Engineering a minibinder against adenosylcobinamide kinase

The target was adenosylcobinamide kinase from Bacillota.

Target sequence: MILIVGGTFQGKKAFAEKLLNEKREDFTDGTSCAFSDIYHAKVLFHFHEYIRRMLEQEMSVQDLAEQLWMRNPDLVLISNELGYGVVPMDVFDRNYRETTGRVCTEIASEADAVYRVVCGIGTKIK

Starting binder sequence: SAYEPTDEQMRQMLRNQGVSEAEFQRLKATSPQQQKLFNLIFSMETEEDLRQAMEAARNFPGLSPAVRAALLRFLEEEARDN

All structures here were computed, and every effect on binding is a prediction drawn from them, not a measurement.

Variant 1. The binder mutations Gln17Asn and Asn82Met together ranked better than the starting design. Position 17, in helix 1, had no persistent target contact before or after. At the C-terminus, Met82 lay against target Phe9 as Asn82 had, and its nonpolar side chain may have suited the ring better, although neither mutation was tested alone. Binder Ala2, Pro5 and Met13 gained contacts with target Tyr84, Val118 and Ile121, respectively, while binder Phe42 lost Val118 and Ile121. This variant became the current lead.

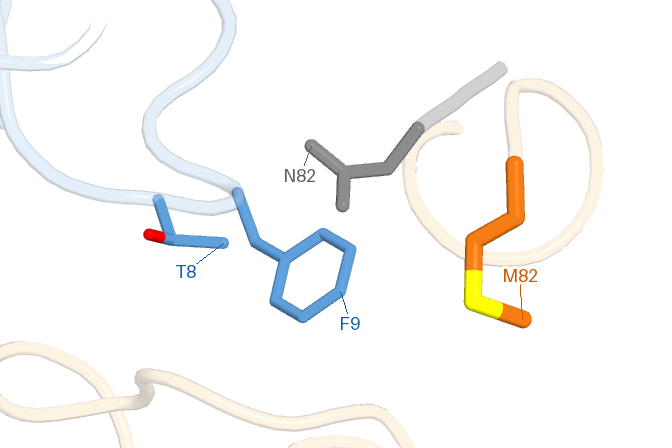
Asn82Met beside target Thr8 and Phe9, with the old side chain in gray, the new one in orange and target residues in blue. Dashes in these pictures mark polar contacts in a single prediction; only those that persist from model to model count as bonds in the text.

Variant 2. Thr30Arg, in helix 2, left predicted binding essentially unchanged. Neither side chain engaged the target consistently, which probably explains why the added length and charge mattered little. Elsewhere, binder Gln9 gained a hydrogen bond to the backbone of target Ile121, and binder Asp81 stopped packing against target Lys13. The mutation was not kept.

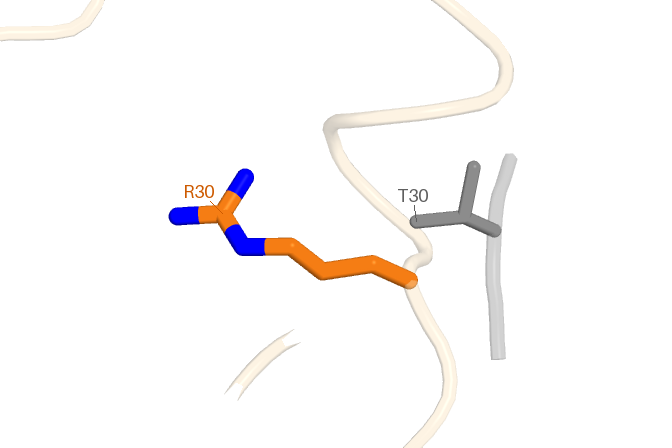
Thr30Arg, with no target residue near enough to be drawn.

Variant 3. With Tyr3Leu and Gln12Asn, the design ranked far worse than the current lead and could not be placed reliably on the target. Tyr3, in the binder's N-terminal loop, had touched target Gly7, Glu81 and Tyr84 and hydrogen-bonded to the Glu81 backbone. Leucine lacks both the ring and the hydroxyl. Gln12, in helix 1, had rested on target Ile121, which the shorter asparagine might not reach. Either mutation could have been responsible.

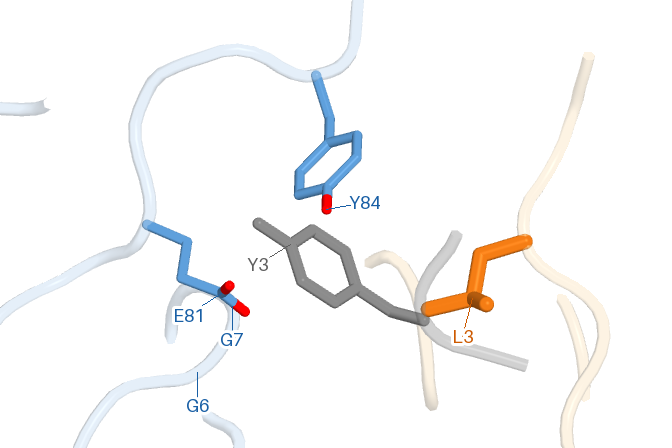
Tyr3Leu laid onto the earlier design's pose, near target Gly7, Glu81 and Tyr84.

Variant 4. Gln9Arg made predicted binding much weaker, and no dependable complex emerged. In the current lead, this helix 1 glutamine lay against target Ile121 and hydrogen-bonded to target Thr123. Arginine can also donate hydrogen bonds, but its length and charge probably fitted poorly against this largely nonpolar stretch of strand.

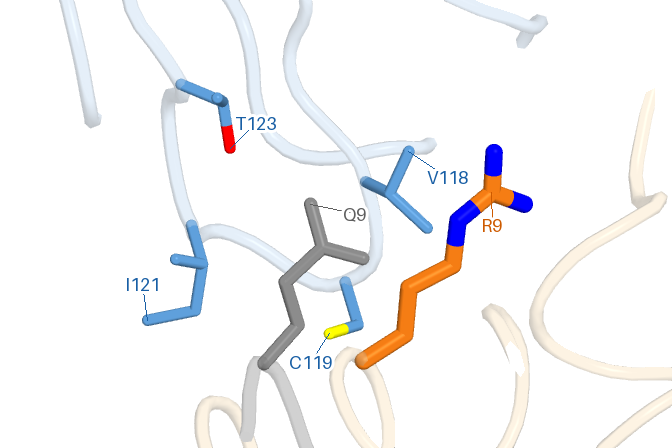
Gln9Arg laid onto the earlier design's pose, beside target Val118, Cys119, Ile121 and Thr123.

Variant 5. Glu78Trp, in helix 5, was far inferior by the score and left the binder's position uncertain. Glu78 had packed against target Phe9 while hydrogen-bonding to the backbone of target Gly11. Tryptophan might seem a natural partner for phenylalanine, but it cannot accept a backbone hydrogen bond as a carboxylate does, and its bulk may have crowded the target loop.

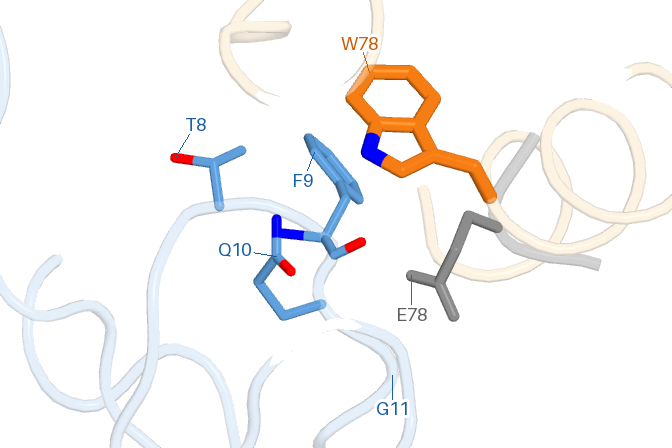
Glu78Trp beside target Thr8, Phe9, Gln10 and Gly11.

Variant 6. Gln9Lys ranked far worse than the current lead, with no trustworthy binding geometry. Lysine is slimmer than arginine, yet it too failed to stand in for glutamine beside target Ile121 and Thr123. The two results suggested that this site favored a neutral amide, able both to donate and to accept hydrogen bonds, over a long cation.

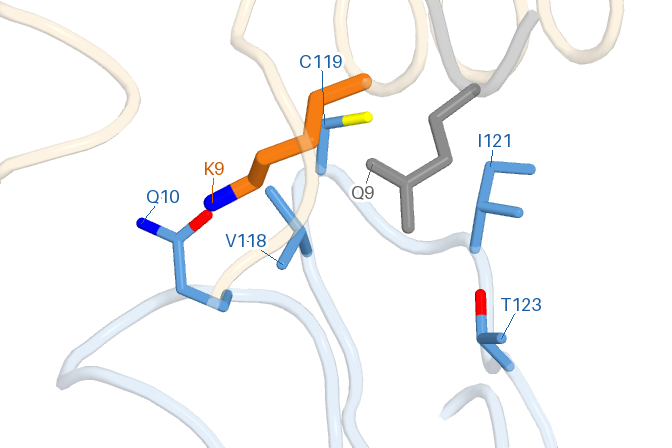
Gln9Lys laid onto the earlier design's pose, near target Val118, Ile121 and Thr123.

Variant 7. Combining Tyr3Lys with Asp81Gln gave much weaker predicted binding and an ill-defined complex. Binder Asp81, in helix 5, had formed salt bridges with target Lys13 and Arg24, which neutral glutamine cannot reproduce. Tyr3Lys meanwhile removed the ring that had met target Gly7, Glu81 and Tyr84. The two effects could not be separated.

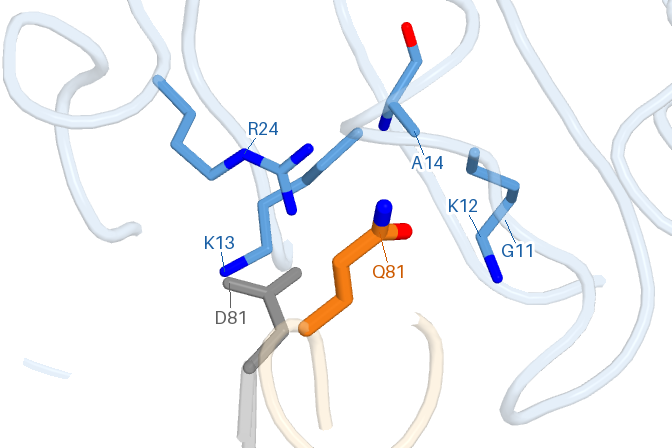
Asp81Gln laid onto the earlier design's pose, with target Lys13, Arg24 and their neighbors.

Variant 8. The mutations Glu4Val, Gln9Asp, Phe74Tyr and Asp81Leu together ranked far worse, and the binder found no reliable placement. Binder Glu4 had only grazed target Val118, but the other sites were more involved. Gln9Asp put a shorter, charged side chain by target Ile121 and Thr123, Phe74Tyr added a hydroxyl to a ring seated on target Gln10 and Cys119, and Asp81Leu removed the charge paired with target Lys13 and Arg24. Any of these might have contributed.

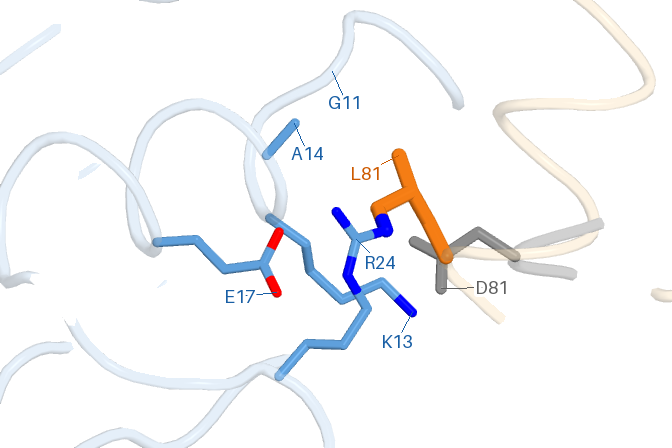
Asp81Leu near target Lys13, Glu17 and Arg24.

Variant 9. Phe74Leu, in helix 5, proved far inferior by the score, leaving the arrangement of the complex in doubt. Leucine preserved the nonpolar character of the position, so hydrophobicity alone was apparently insufficient. The size and flat face of phenylalanine were probably needed to cover target Gln10 and Cys119.

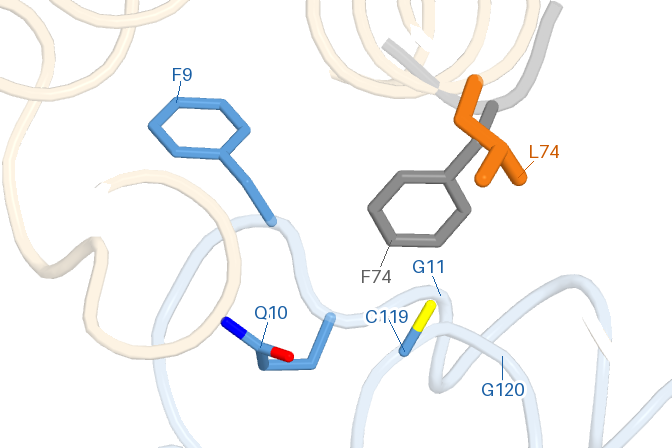
Phe74Leu with target Gln10, Cys119 and adjacent loop residues.

Variant 10. Tyr3Phe, Gln12Arg, Met44Val and Glu78Gln made predicted binding much weaker, with no settled pose. Tyr3 lost the hydroxyl that had presumably bonded to the backbone of target Glu81, and position 12 acquired a charge beside target Ile121. Binder Met44 and Glu78 had both touched target Phe9; the first was shortened, and the second, also bonded to the target Gly11 backbone, was neutralized. No single cause could be assigned.

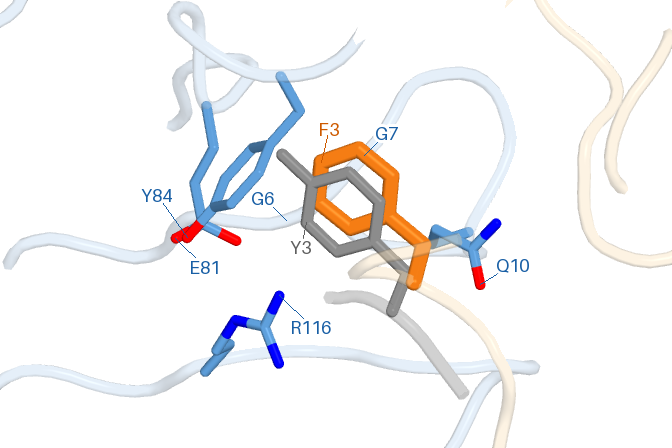
Tyr3Phe near target Gly7, Glu81, Tyr84 and Arg116.

Variant 11. With Tyr3Ile, Gln12Val, Asn16Gln and Phe42Arg, the design ranked better and became the current lead. Ile3 retained none of the tyrosine's steady contacts. Val12 kept the packing against target Ile121, a reasonable nonpolar match, while position 16 still only brushed that residue. In helix 3, Arg42 lay against target Val118, whereas Phe42 had met Cys119. Binder Gln9 gained packing against Val118 and hydrogen bonds to the backbones of target Arg116 and Ile121. These gains may have outweighed other losses: binder Ala2 left target Tyr84, Pro5 left Val118, and Glu78 lost its bond to Gly11. The credit belonged to the set as a whole.

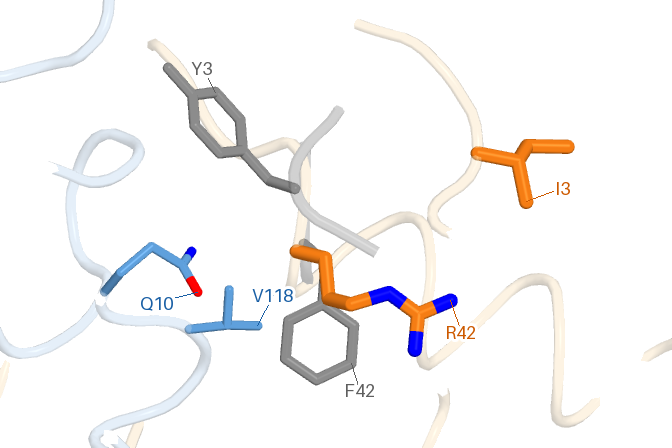
Tyr3Ile and Phe42Arg with target Gln10 and Val118, the old binder laid onto the new pose.

Variant 12. Ile3Tyr was superior by the score and became the current lead, carrying Val12, Gln16 and Arg42 forward. The restored tyrosine did not recover its earlier site and made only a glancing contact with target Arg116, so the contacts did little to explain the gain. The reversal did imply that variant 11 had improved in spite of Tyr3Ile: a favorable set can conceal an unfavorable member.

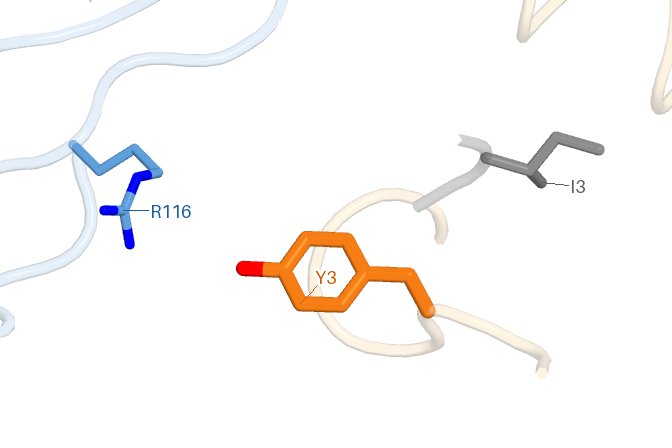
Ile3Tyr beside target Arg116, the old binder laid onto the new pose.

Variant 13. Met13Gln paired with Glu77Trp ranked far worse than the current lead and yielded no credible complex. Binder Met13, in helix 1, had covered target Cys119 and Ile121, a nonpolar surface likely to suit an amide less well. In helix 5, tryptophan could not replace the salt bridge from Glu77 to target Arg24. Either loss might have sufficed.

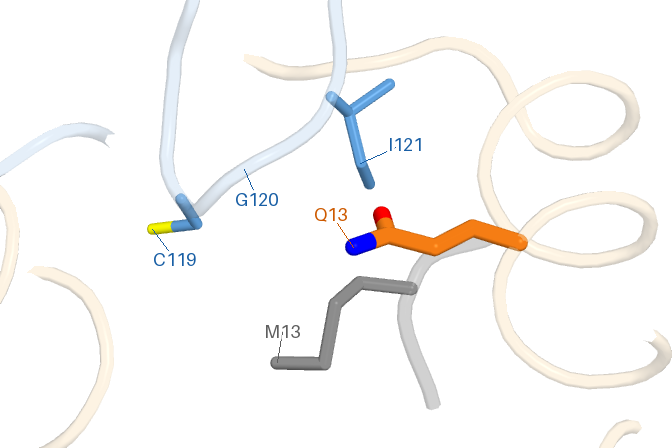
Met13Gln beside target Cys119, Gly120 and Ile121.

Variant 14. Gln9Arg, Glu45Pro, Leu50Glu and Glu78Asn were together far inferior by the score, and the binding mode was unresolved. By now binder Gln9 was hydrogen-bonded to target Arg116, Ile121 and Thr123, and arginine had already fared badly in its place. Leu50Glu, in helix 4, put a charge at a nonpolar contact with target Phe9, and Glu78Asn shortened a side chain that again reached the target Gly11 backbone. Glu45 had only skimmed the target, though proline might have distorted its loop.

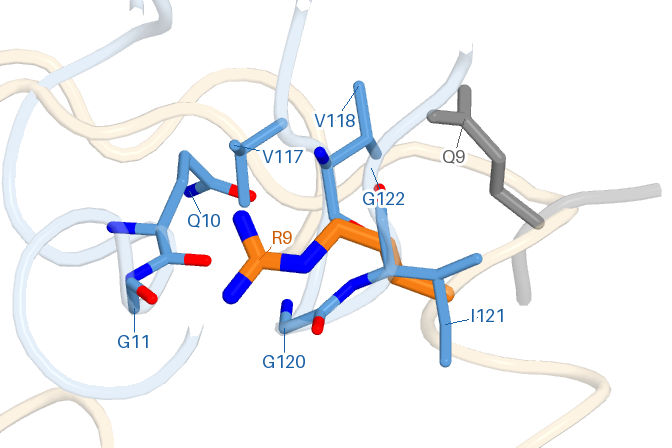
Gln9Arg laid onto the earlier design's pose, near target Val117, Val118 and Ile121.

Variant 15. Met13Val made predicted binding much weaker. Valine still touched target Ile121 but no longer reached Cys119. Binder Gln9, a helical turn away, also lost its packing against target Val118 and its bonds to the Arg116 and Ile121 backbones. The long, flexible methionine therefore seemed both to span the nonpolar patch and to help seat helix 1, as a short, branched residue could not.

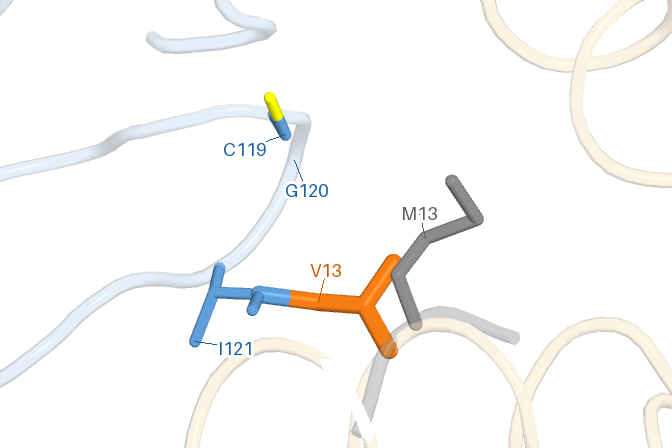
Met13Val beside target Cys119, Gly120 and Ile121.

Variant 16. The pair Thr46Ser and Glu78Thr ranked far worse, with no dependable placement on the target. Binder Thr46, in a loop, had made only marginal contact with target Phe9. Threonine at position 78 was probably too short to reach the target Gly11 backbone as glutamate had, but a cost from Thr46Ser could not be excluded.

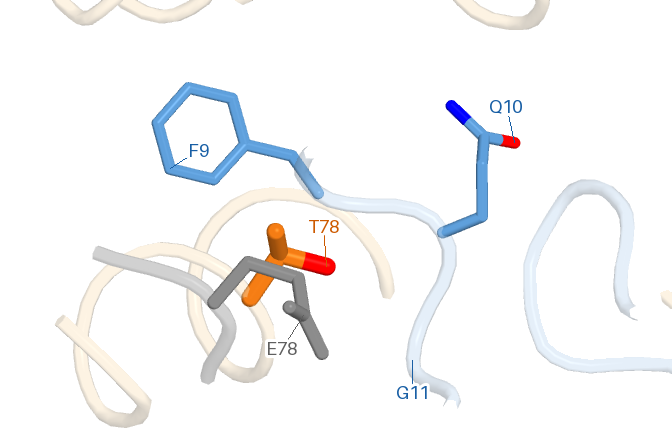
Glu78Thr beside target Phe9, Gln10 and Gly11.

Variant 17. Asn17Gln with Ile41Val was far inferior by the score. Binder position 17 still lacked a lasting target contact, and Val41, in helix 3, kept the hydrogen bond from its backbone to target Gln10. The contacts did not explain so large a drop from two conservative mutations.

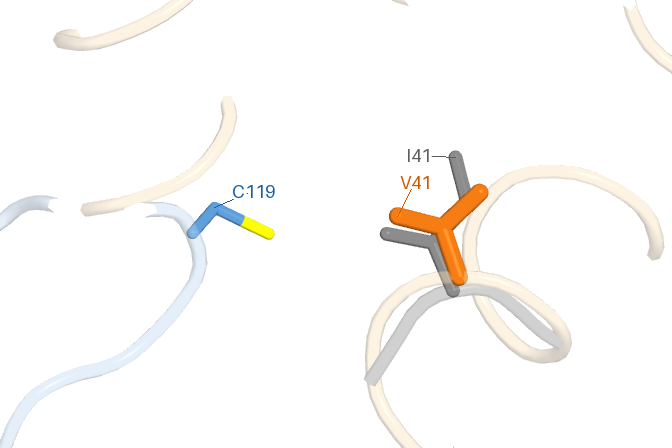
Ile41Val near target Cys119.

Variant 18. After Val12Arg and Thr46Ser, predicted binding was much weaker. Arg12 still lay against target Ile121 and Ser46 still grazed target Phe9, but binder Gln9 lost its hydrogen bond to the target Arg116 backbone. The larger, charged residue may have disturbed helix 1, although its effect was not separated from that of Thr46Ser.

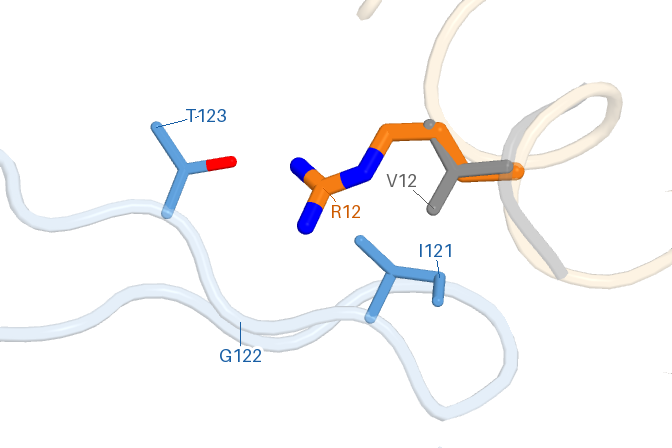
Val12Arg beside target Ile121, Gly122 and Thr123.

Variant 19. Val12Gln, Arg42Phe, Thr46Ser and Asp49Glu together ranked far worse than the current lead. Gln12 stayed on target Ile121, position 42 switched from target Val118 back to Cys119, Ser46 remained marginal, and position 49 had no steady contact either way. Binder Ala2, Tyr3 and Met10 gained contacts, yet Gln9 lost its bonds to the backbones of target Arg116 and Ile121. As in variants 15 and 18, a poorer rank accompanied a less engaged Gln9, suggesting that those bonds mattered more than the new contacts.

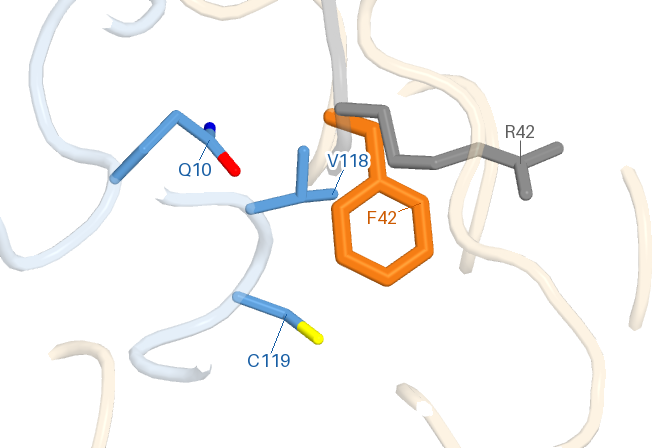
Arg42Phe near target Gln10, Val118 and Cys119.

The best design overall was variant 12, which ranked far better than the start and had a confidently predicted interface. It carried Gln12Val, Asn16Gln, Gln17Asn, Phe42Arg and Asn82Met.

Final binder sequence: SAYEPTDEQMRVMLRQNGVSEAEFQRLKATSPQQQKLFNLIRSMETEEDLRQAMEAARNFPGLSPAVRAALLRFLEEEARDM

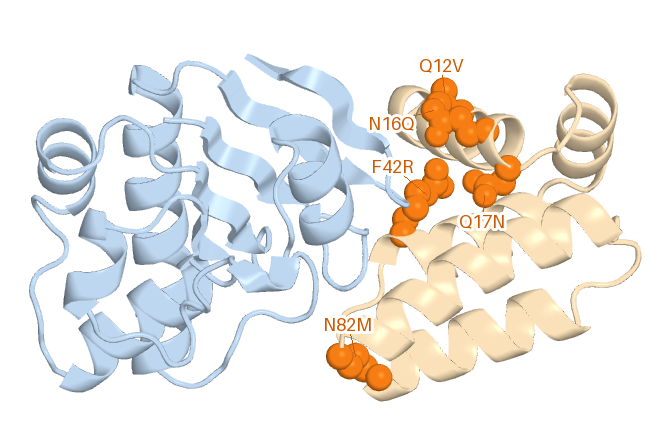
The final complex, with the target in pale blue, the binder in pale orange and side chains that differ from the start as orange spheres.

Against this target, the predictions favored a binder that engaged three regions. Along the target strands from Arg116 to Thr123, they favored a neutral, hydrogen-bonding glutamine at binder position 9 and a long nonpolar methionine at 13, with further packing from Thr6, Met10, Val12 and Arg42. At the target loop from Phe9 to Gly11, they favored phenylalanine at binder position 74, spanning target Gln10 and Cys119, and glutamate at 78, reaching the Gly11 backbone. Binder Met44, Leu50 and Met82 gave Phe9 nonpolar surroundings. Opposite target Lys13 and Arg24, they favored acidic side chains at binder positions 77 and 81, although these were changed only alongside other mutations.

The clearest things to avoid, each isolated by a single mutation, were a long cation at binder position 9, a short branched residue at 13, leucine in place of the ring at 74 and bulky tryptophan at 78. Tyrosine was preferred to isoleucine at position 3. Arg12 and Ser46 appeared only in combinations that ranked far worse, so the predictions gave reason for caution about both without establishing a cost for either.